Researcher: An arginine sits between a proline and a cysteine in a loop of the target, the C-terminal domain of a Clostridium aspartate carbamoyltransferase regulatory subunit. A helical minibinder is designed against that site.

The target is: MLMINVVDEKFEKKDLKKDLPDKLENIIKCKNPRCITSVETYVSHIFYAIDKEKGEYKCRYCDEIYRVMEE

The starting binder is: SRLQLLADEFVALVDSPNNVALSKAGKDHFKNNVRDAVAPDVSPKRAASDLKSISRQIRRLREDVGDSDPIKFAFYSMMISIVSRMIRIAEALQ

Predicted structure:
């Protein structure tokens, strides 16, 4: 019997967001065409958490805000 | 205009034969973004905002190298110096 079928999807997603890392490196790419990371291969795509409950992250270089795991 | 003269100074610095701080694509990126920020049809408020974004990105690149690459650090510092002067002029024009 699989326990997965009884887990509330909304509750499961909240738990995953609480476990989100403070820093993302080369996990997502900044899509701002004015960001240096869109053209320089030597520069990592780095994001810092600004609101883990909303899954919001900010690009280290251009400050563009992204949401991860948005539903 | 003073902004145009500083943009020319920025481009000349970026295109210096000794500038190893950026790839060709990175050089083109900052040159184009600086030129766009000071284009004649751009308001001083928009210019200041765009120049601050450019400065922030260069400062983060400089933080990334720190003491490990003094040549890159120096180029980033010189680029920041020119853009900072451009920001002050754009702010004064508001």

Modeller: That arginine is the target's R34. All structures and changes in binding here are computed, and none is measured. Each mutant is compared with the running best, initially the starting binder.

Researcher: The binder's R56 forms a salt bridge with target D63, and its L61 packs against target I36 and V43. Suppose R56N and L61Y go in. What happens to binding?

Modeller: It is predicted to weaken greatly, and no reliable complex emerges. Asparagine gives up the charge pairing, and tyrosine may be too large for leucine's place. Either could be responsible.

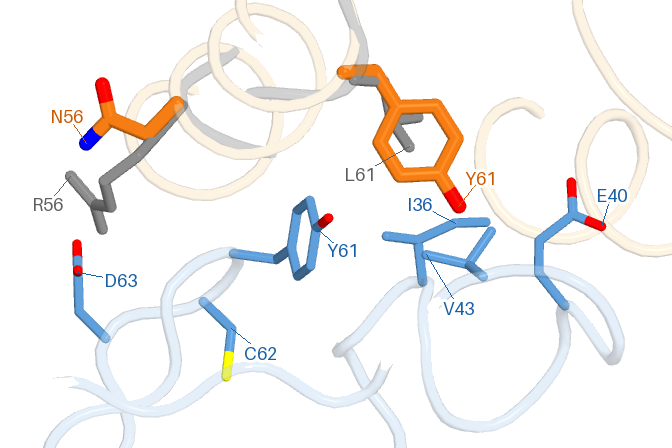
Binder replacements R56N and L61Y near target I36, V43 and D63, with old side chains gray, new ones orange and target residues blue. Throughout, dashed lines are the polar contacts of just the one model drawn; a bond that most other predictions lack is treated as absent in the text.

Researcher: Binder S23 hydrogen-bonds to target E40, and binder D50 pairs with target R34. With S23G and D50E, is the complex more or less stable?

Modeller: Less stable, by prediction. E50 keeps the salt bridge, but G23 only grazes E40, which gains a bond to the binder's G26 backbone. Losing the serine hydroxyl may be the cost, though D50E could contribute.

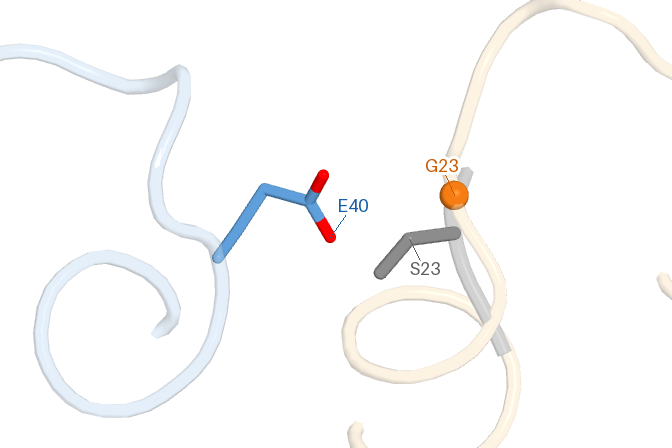
Binder S23G beside target E40.

Researcher: Take S23N at that same E40 contact, with N33Q, where the binder's asparagine just brushes target R34. Does binding go down?

Modeller: Yes, it is predicted to fall. N23 still bonds to E40, Q33 bonds to the R34 backbone, and binder A25 now rests on target V39. These added contacts leave the decline unexplained.

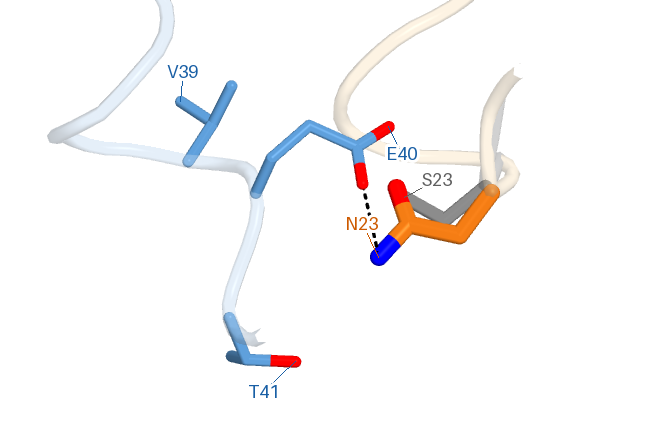
Binder S23N near target V39, E40 and T41.

Researcher: The binder's R60 lies against the target's R60 and Y61, bonding to the former's backbone. Sort R60D plus N33E, beside target R34, into stronger, weaker or unchanged.

Modeller: Much weaker in the prediction, with no dependable placement. Acids facing arginines look attractive, but aspartate is probably too short to preserve the packing and backbone bond. N33E may share the blame.

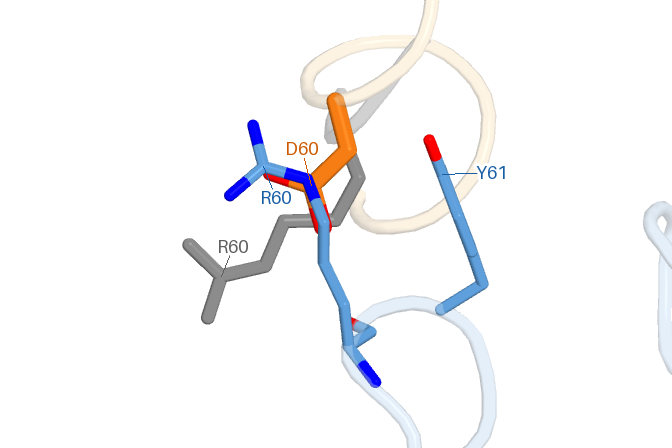
Binder R60D beside target R60 and Y61.

Researcher: Binder Q57 bonds to the backbone of target R34 and I36 and packs against C35, I36, Y61 and C62. Verdict on Q57R with R60I, at the position facing target R60 and Y61?

Modeller: Severely detrimental to predicted binding, leaving the docking uncertain. Glutamine's amide both donates and accepts hydrogen bonds, which suits exposed backbone. Arginine's side chain only donates and isoleucine's does neither, so both positions may suffer.

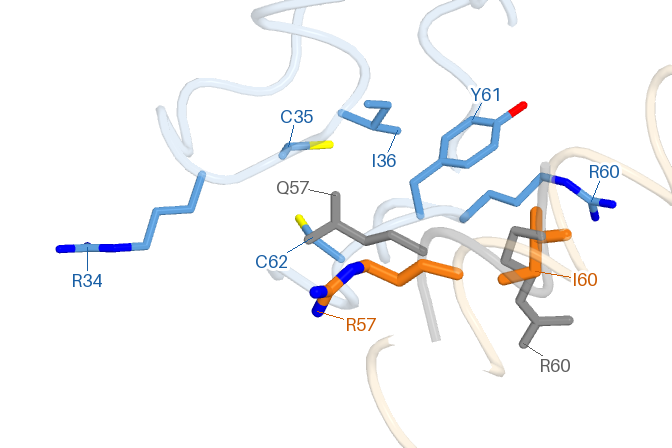
Binder Q57R and R60I among target R34, I36, R60 and Y61.

Researcher: Binder H29 covers target R34, C35, I36 and V39 and bonds to the R34 backbone. Could H29F weaken the interaction?

Modeller: Unlikely; it is predicted to strengthen it, and this mutant becomes the running best. F29 loses the hydrogen bond but covers the same residues. A nonpolar ring presumably suits this largely hydrophobic patch better.

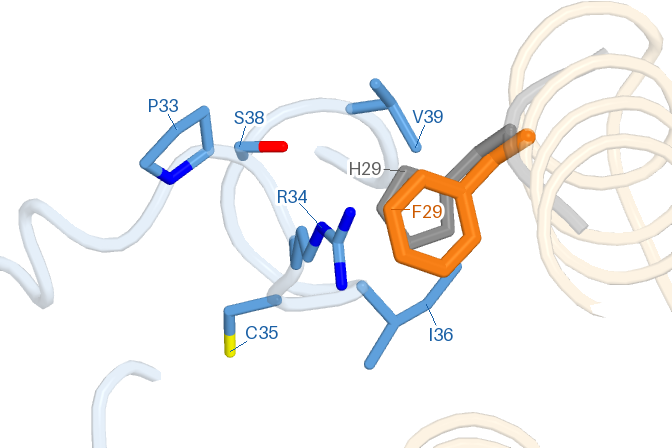
Binder H29F against target R34, C35, I36 and V39.

Researcher: Suppose the binder takes N33L, where it skims target R34, and A74L, which has no lasting target contact. What happens?

Modeller: Predicted binding weakens. L33 packs on R34 and L74 stays clear of the target, while binder L61 loses a contact with target Y61. The larger residue at 74 might shift the helices, but that is conjecture.

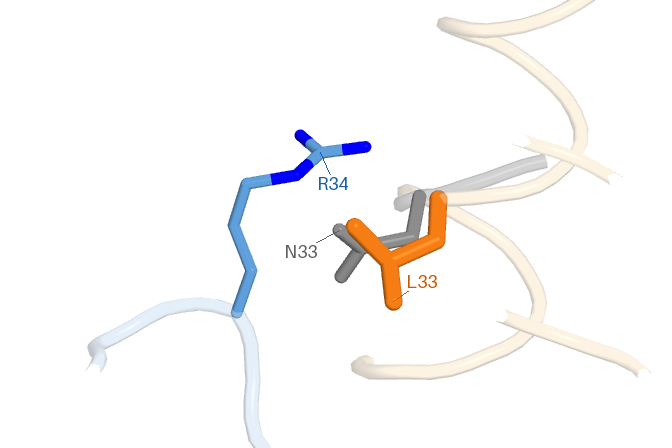
Binder N33L beside target R34.

Researcher: Binder S53 has no persistent partner on the target. With S53N, is the complex more or less stable?

Modeller: About equally stable in the model, so the running best stays. N53 only brushes target R34 and C62, probably too lightly to matter.

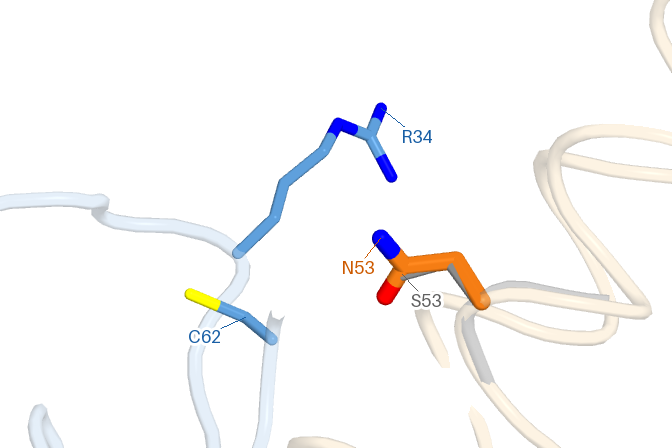
Binder S53N near target R34 and C62.

Researcher: Binder A21 makes no regular target contact, and A25 grazes target V39. After A21M and A25T, does binding drop?

Modeller: Yes, a drop is predicted. M21 only just reaches target Y42, and T25 skims V39 and E40. The bulk seems to buy little, and threonine favors helices less than alanine does.

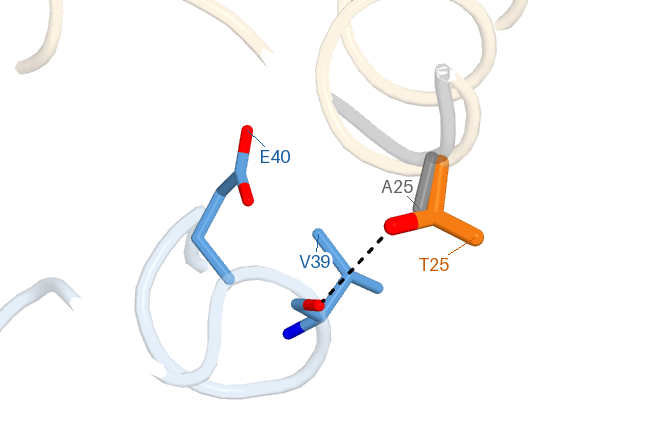
Binder A25T near target V39 and E40.

Researcher: Now binder N33D, at the edge of target R34, with Q57D, where glutamine bonds to the R34 and I36 backbone. Stronger, weaker or unchanged?

Modeller: Far weaker by prediction, without a trustworthy pose. Aspartate is shorter than glutamine and cannot donate to a backbone carbonyl. That fits a need for Q57, though again it changes in company.

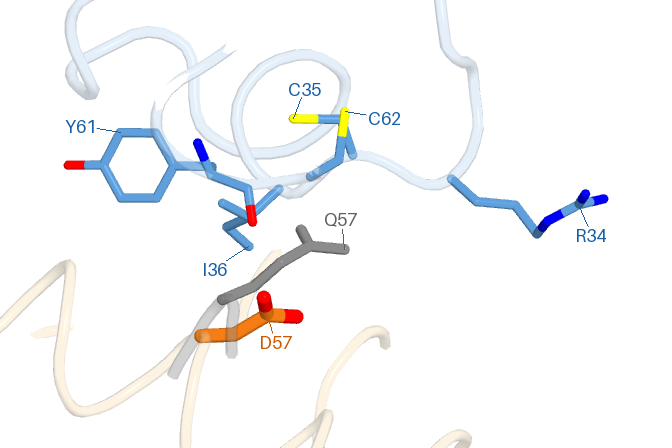
Binder Q57D near target R34, C35, I36, Y61 and C62.

Researcher: Binder G26 lightly touches target I36, V39 and E40, and D50 has no steady contact in this running best. Verdict on G26K with D50N?

Modeller: Detrimental, as modelled. K26 forms a salt bridge with E40 and N50 bonds to target R34, but the binder's S23 backbone lets go of E40. The new pairing may be displacing a better arrangement.

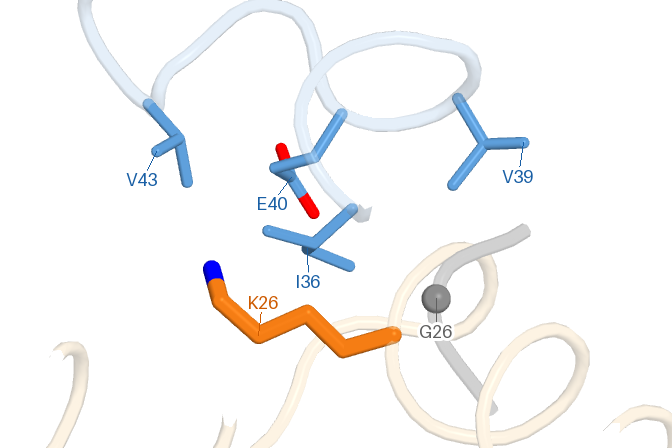
Binder G26K near target I36, V39, E40 and V43.

Researcher: Binder D64 pairs with target R60 and hydrogen-bonds to target Y61. Could D64I, with S23N at the E40 contact, weaken the interaction?

Modeller: Yes, the predicted loss is large, and no convincing complex forms. Isoleucine can make neither of aspartate's polar contacts, a plausible cause, although S23N also appears in an earlier weakened mutant.

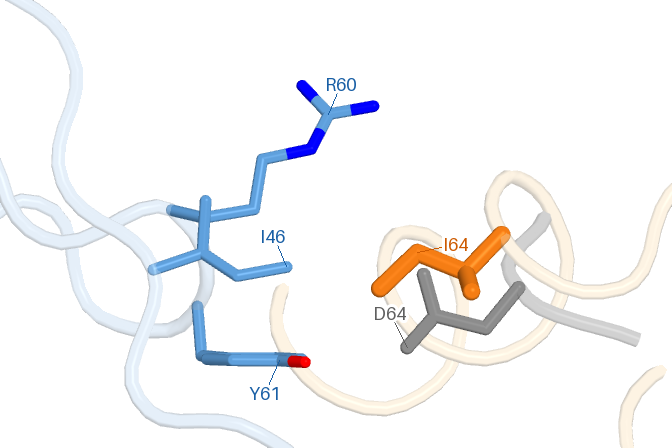
Binder D64I near target I46, R60 and Y61.

Researcher: Binder E63 also forms a salt bridge with target R60. Suppose E63N goes in alone. What happens?

Modeller: Binding is expected to weaken. N63 hardly reaches that arginine. The binder's R60 gains a salt bridge with target D63, while its R56 stops packing there. The rearrangement apparently fails to make up for the acid.

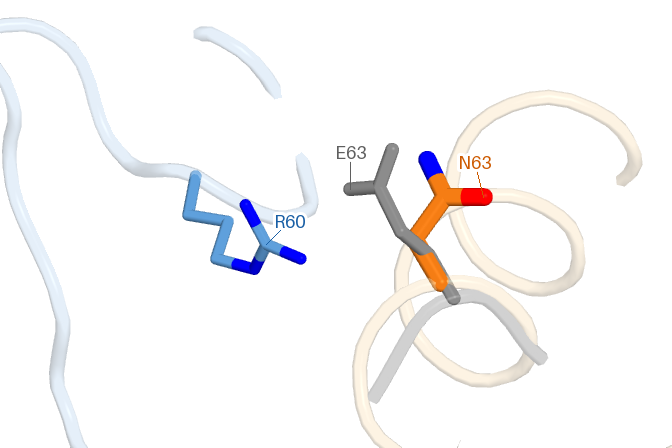
Binder E63N beside target R60.

Researcher: Binder R2 has no stable target contact, and N33 still grazes target R34. With R2E and N33L, is the complex more or less stable?

Modeller: More stable in the prediction, making this the running best. E2 stays off the interface, while L33 packs against R34, plausibly along its nonpolar stem. N33L fares differently alongside A74L, so the accompanying replacement matters, and leucine cannot take sole credit.

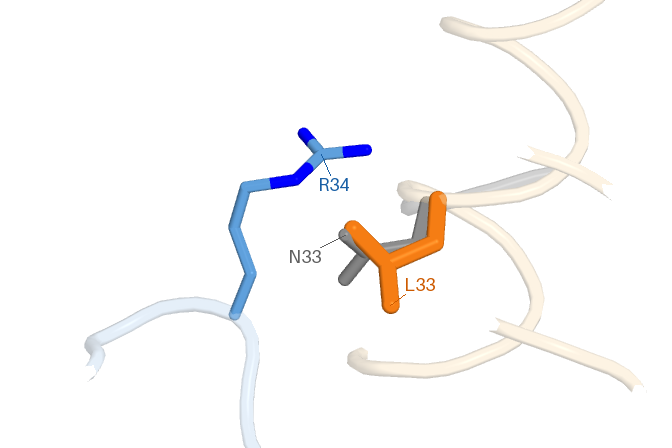
Binder N33L next to target R34.

Researcher: Binder F29 covers target R34, C35, I36 and V39, and L33 rests on R34. After F29K and L33E, does binding go down?

Modeller: Yes, steeply, according to the prediction. Both keep their packing partners and K29 bonds to the R34 backbone, but binder D50 loses the salt bridge it has with R34 in the running best. Burying charges against this patch is probably costly.

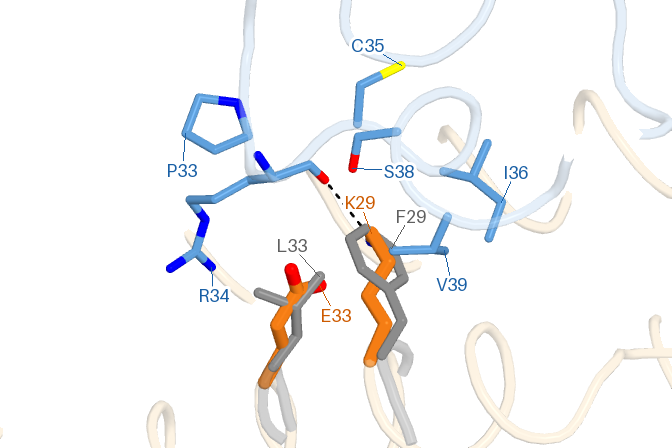
Binder F29K and L33E by target R34, C35, I36 and V39.

Researcher: Binder L22, in a loop, only brushes target E40 and Y42. Is L22Y stronger, weaker or unchanged?

Modeller: Much weaker, the model says. Y22 merely grazes Y42, and such slight contacts do not explain the loss. Leucine may help shape the loop that carries S23.

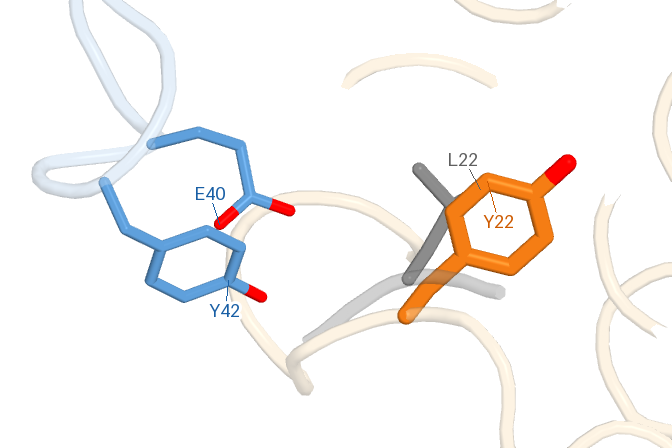
Binder L22Y near target E40 and Y42.

Researcher: Neither binder S53 nor R59 keeps in contact with the target. Verdict on S53N with R59K?

Modeller: Neutral for predicted binding, so neither is kept. N53 bonds to the backbone of target C62, and K59 has no partner. The new bond may simply replace one to water.

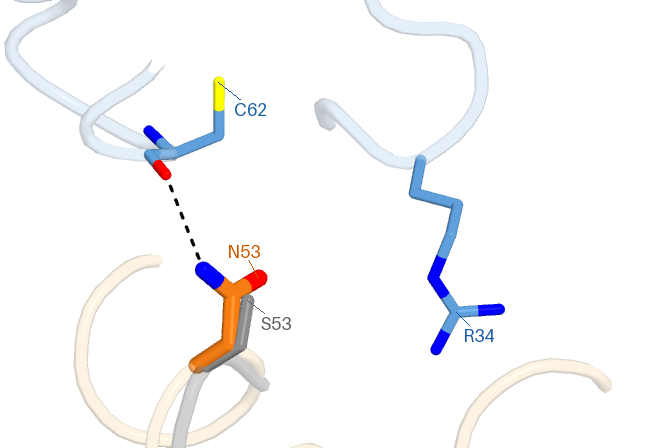
Binder S53N close to target R34 and C62.

Researcher: Binder M78, like R59, lacks a steady target contact. Could R59K with M78E weaken the interaction?

Modeller: Unlikely; stronger binding is predicted, and both enter the running best. Neither new residue engages the target, so contacts offer no explanation. The previous neutral result points toward M78E, perhaps through charge or folding, but it is never tested alone.

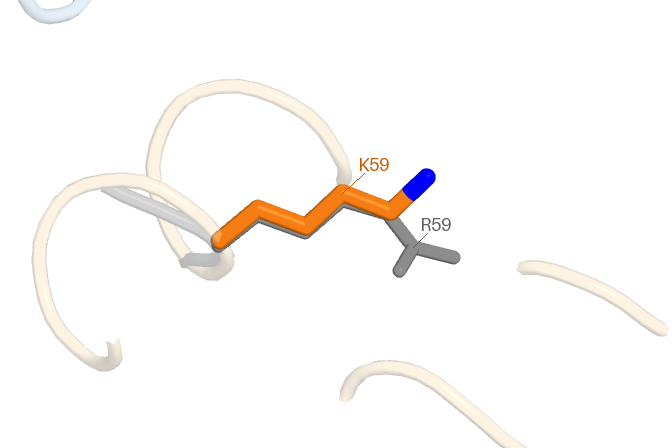
Binder R59K, with no target residue close enough to draw.

Researcher: Binder D50 pairs with target R34, and E63 with target R60. Suppose D50E and E63R go in. What happens?

Modeller: Predicted binding weakens. E50 retains its bridge, but R63 finds no partner. The binder's R60 shifts toward target D63 and the Y61 backbone. This resembles E63N and suggests the missing acid matters, though D50E is not cleared.

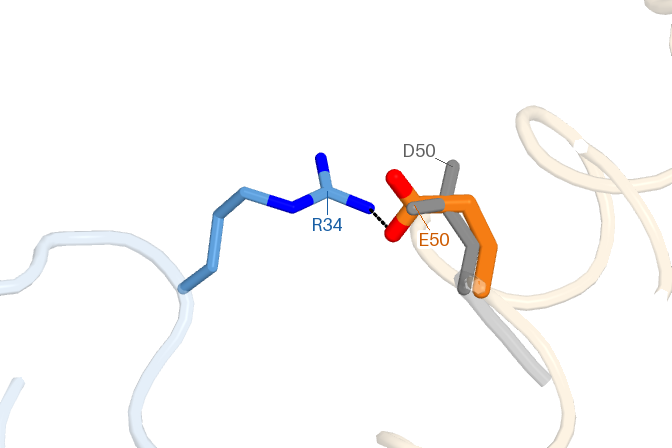
Binder D50E beside target R34.

Researcher: Which design is best overall?

Modeller: The one carrying R2E, H29F, N33L, R59K and M78E, with a confidently modelled interface and far better predicted binding than the start.

Its sequence is: SELQLLADEFVALVDSPNNVALSKAGKDFFKNLVRDAVAPDVSPKRAASDLKSISRQIKRLREDVGDSDPIKFAFYSEMISIVSRMIRIAEALQ

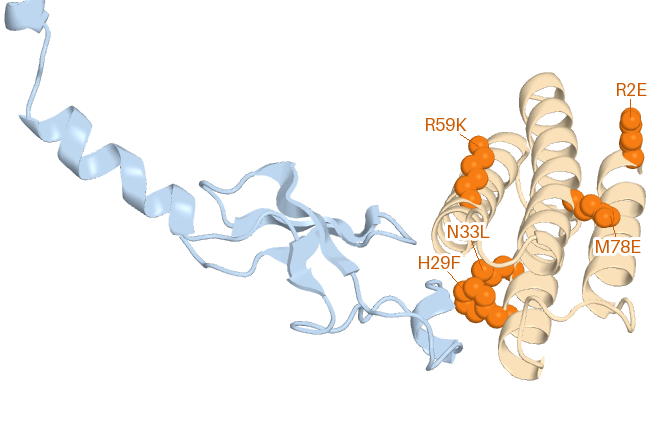
The final complex, with the target pale blue, the binder pale orange and side chains that differ from the start as orange spheres.

Researcher: What does this target want from a binder?

Modeller: The predictions favor nonpolar cover around target R34, I36, V39 and V43, supplied by binder F29, F30, L33 and L61. Phenylalanine at 29 is the only gain traced to a single replacement.

Around that patch, they favor binder Q57 bonding to the target backbone, S23 holding target E40, and the long arginine at binder position 60 lying against target Y61. Charges are matched, with binder D50 at target R34, R56 at target D63, and E63 and D64 at target R60. Much of this evidence comes from paired replacements.

They disfavor charged residues at binder positions 29 and 33, losing the acids at 63 and 64, tyrosine at 22, and added bulk at 21 to 26 generally. An extra hydrogen bond or salt bridge is not by itself a sign of better predicted binding.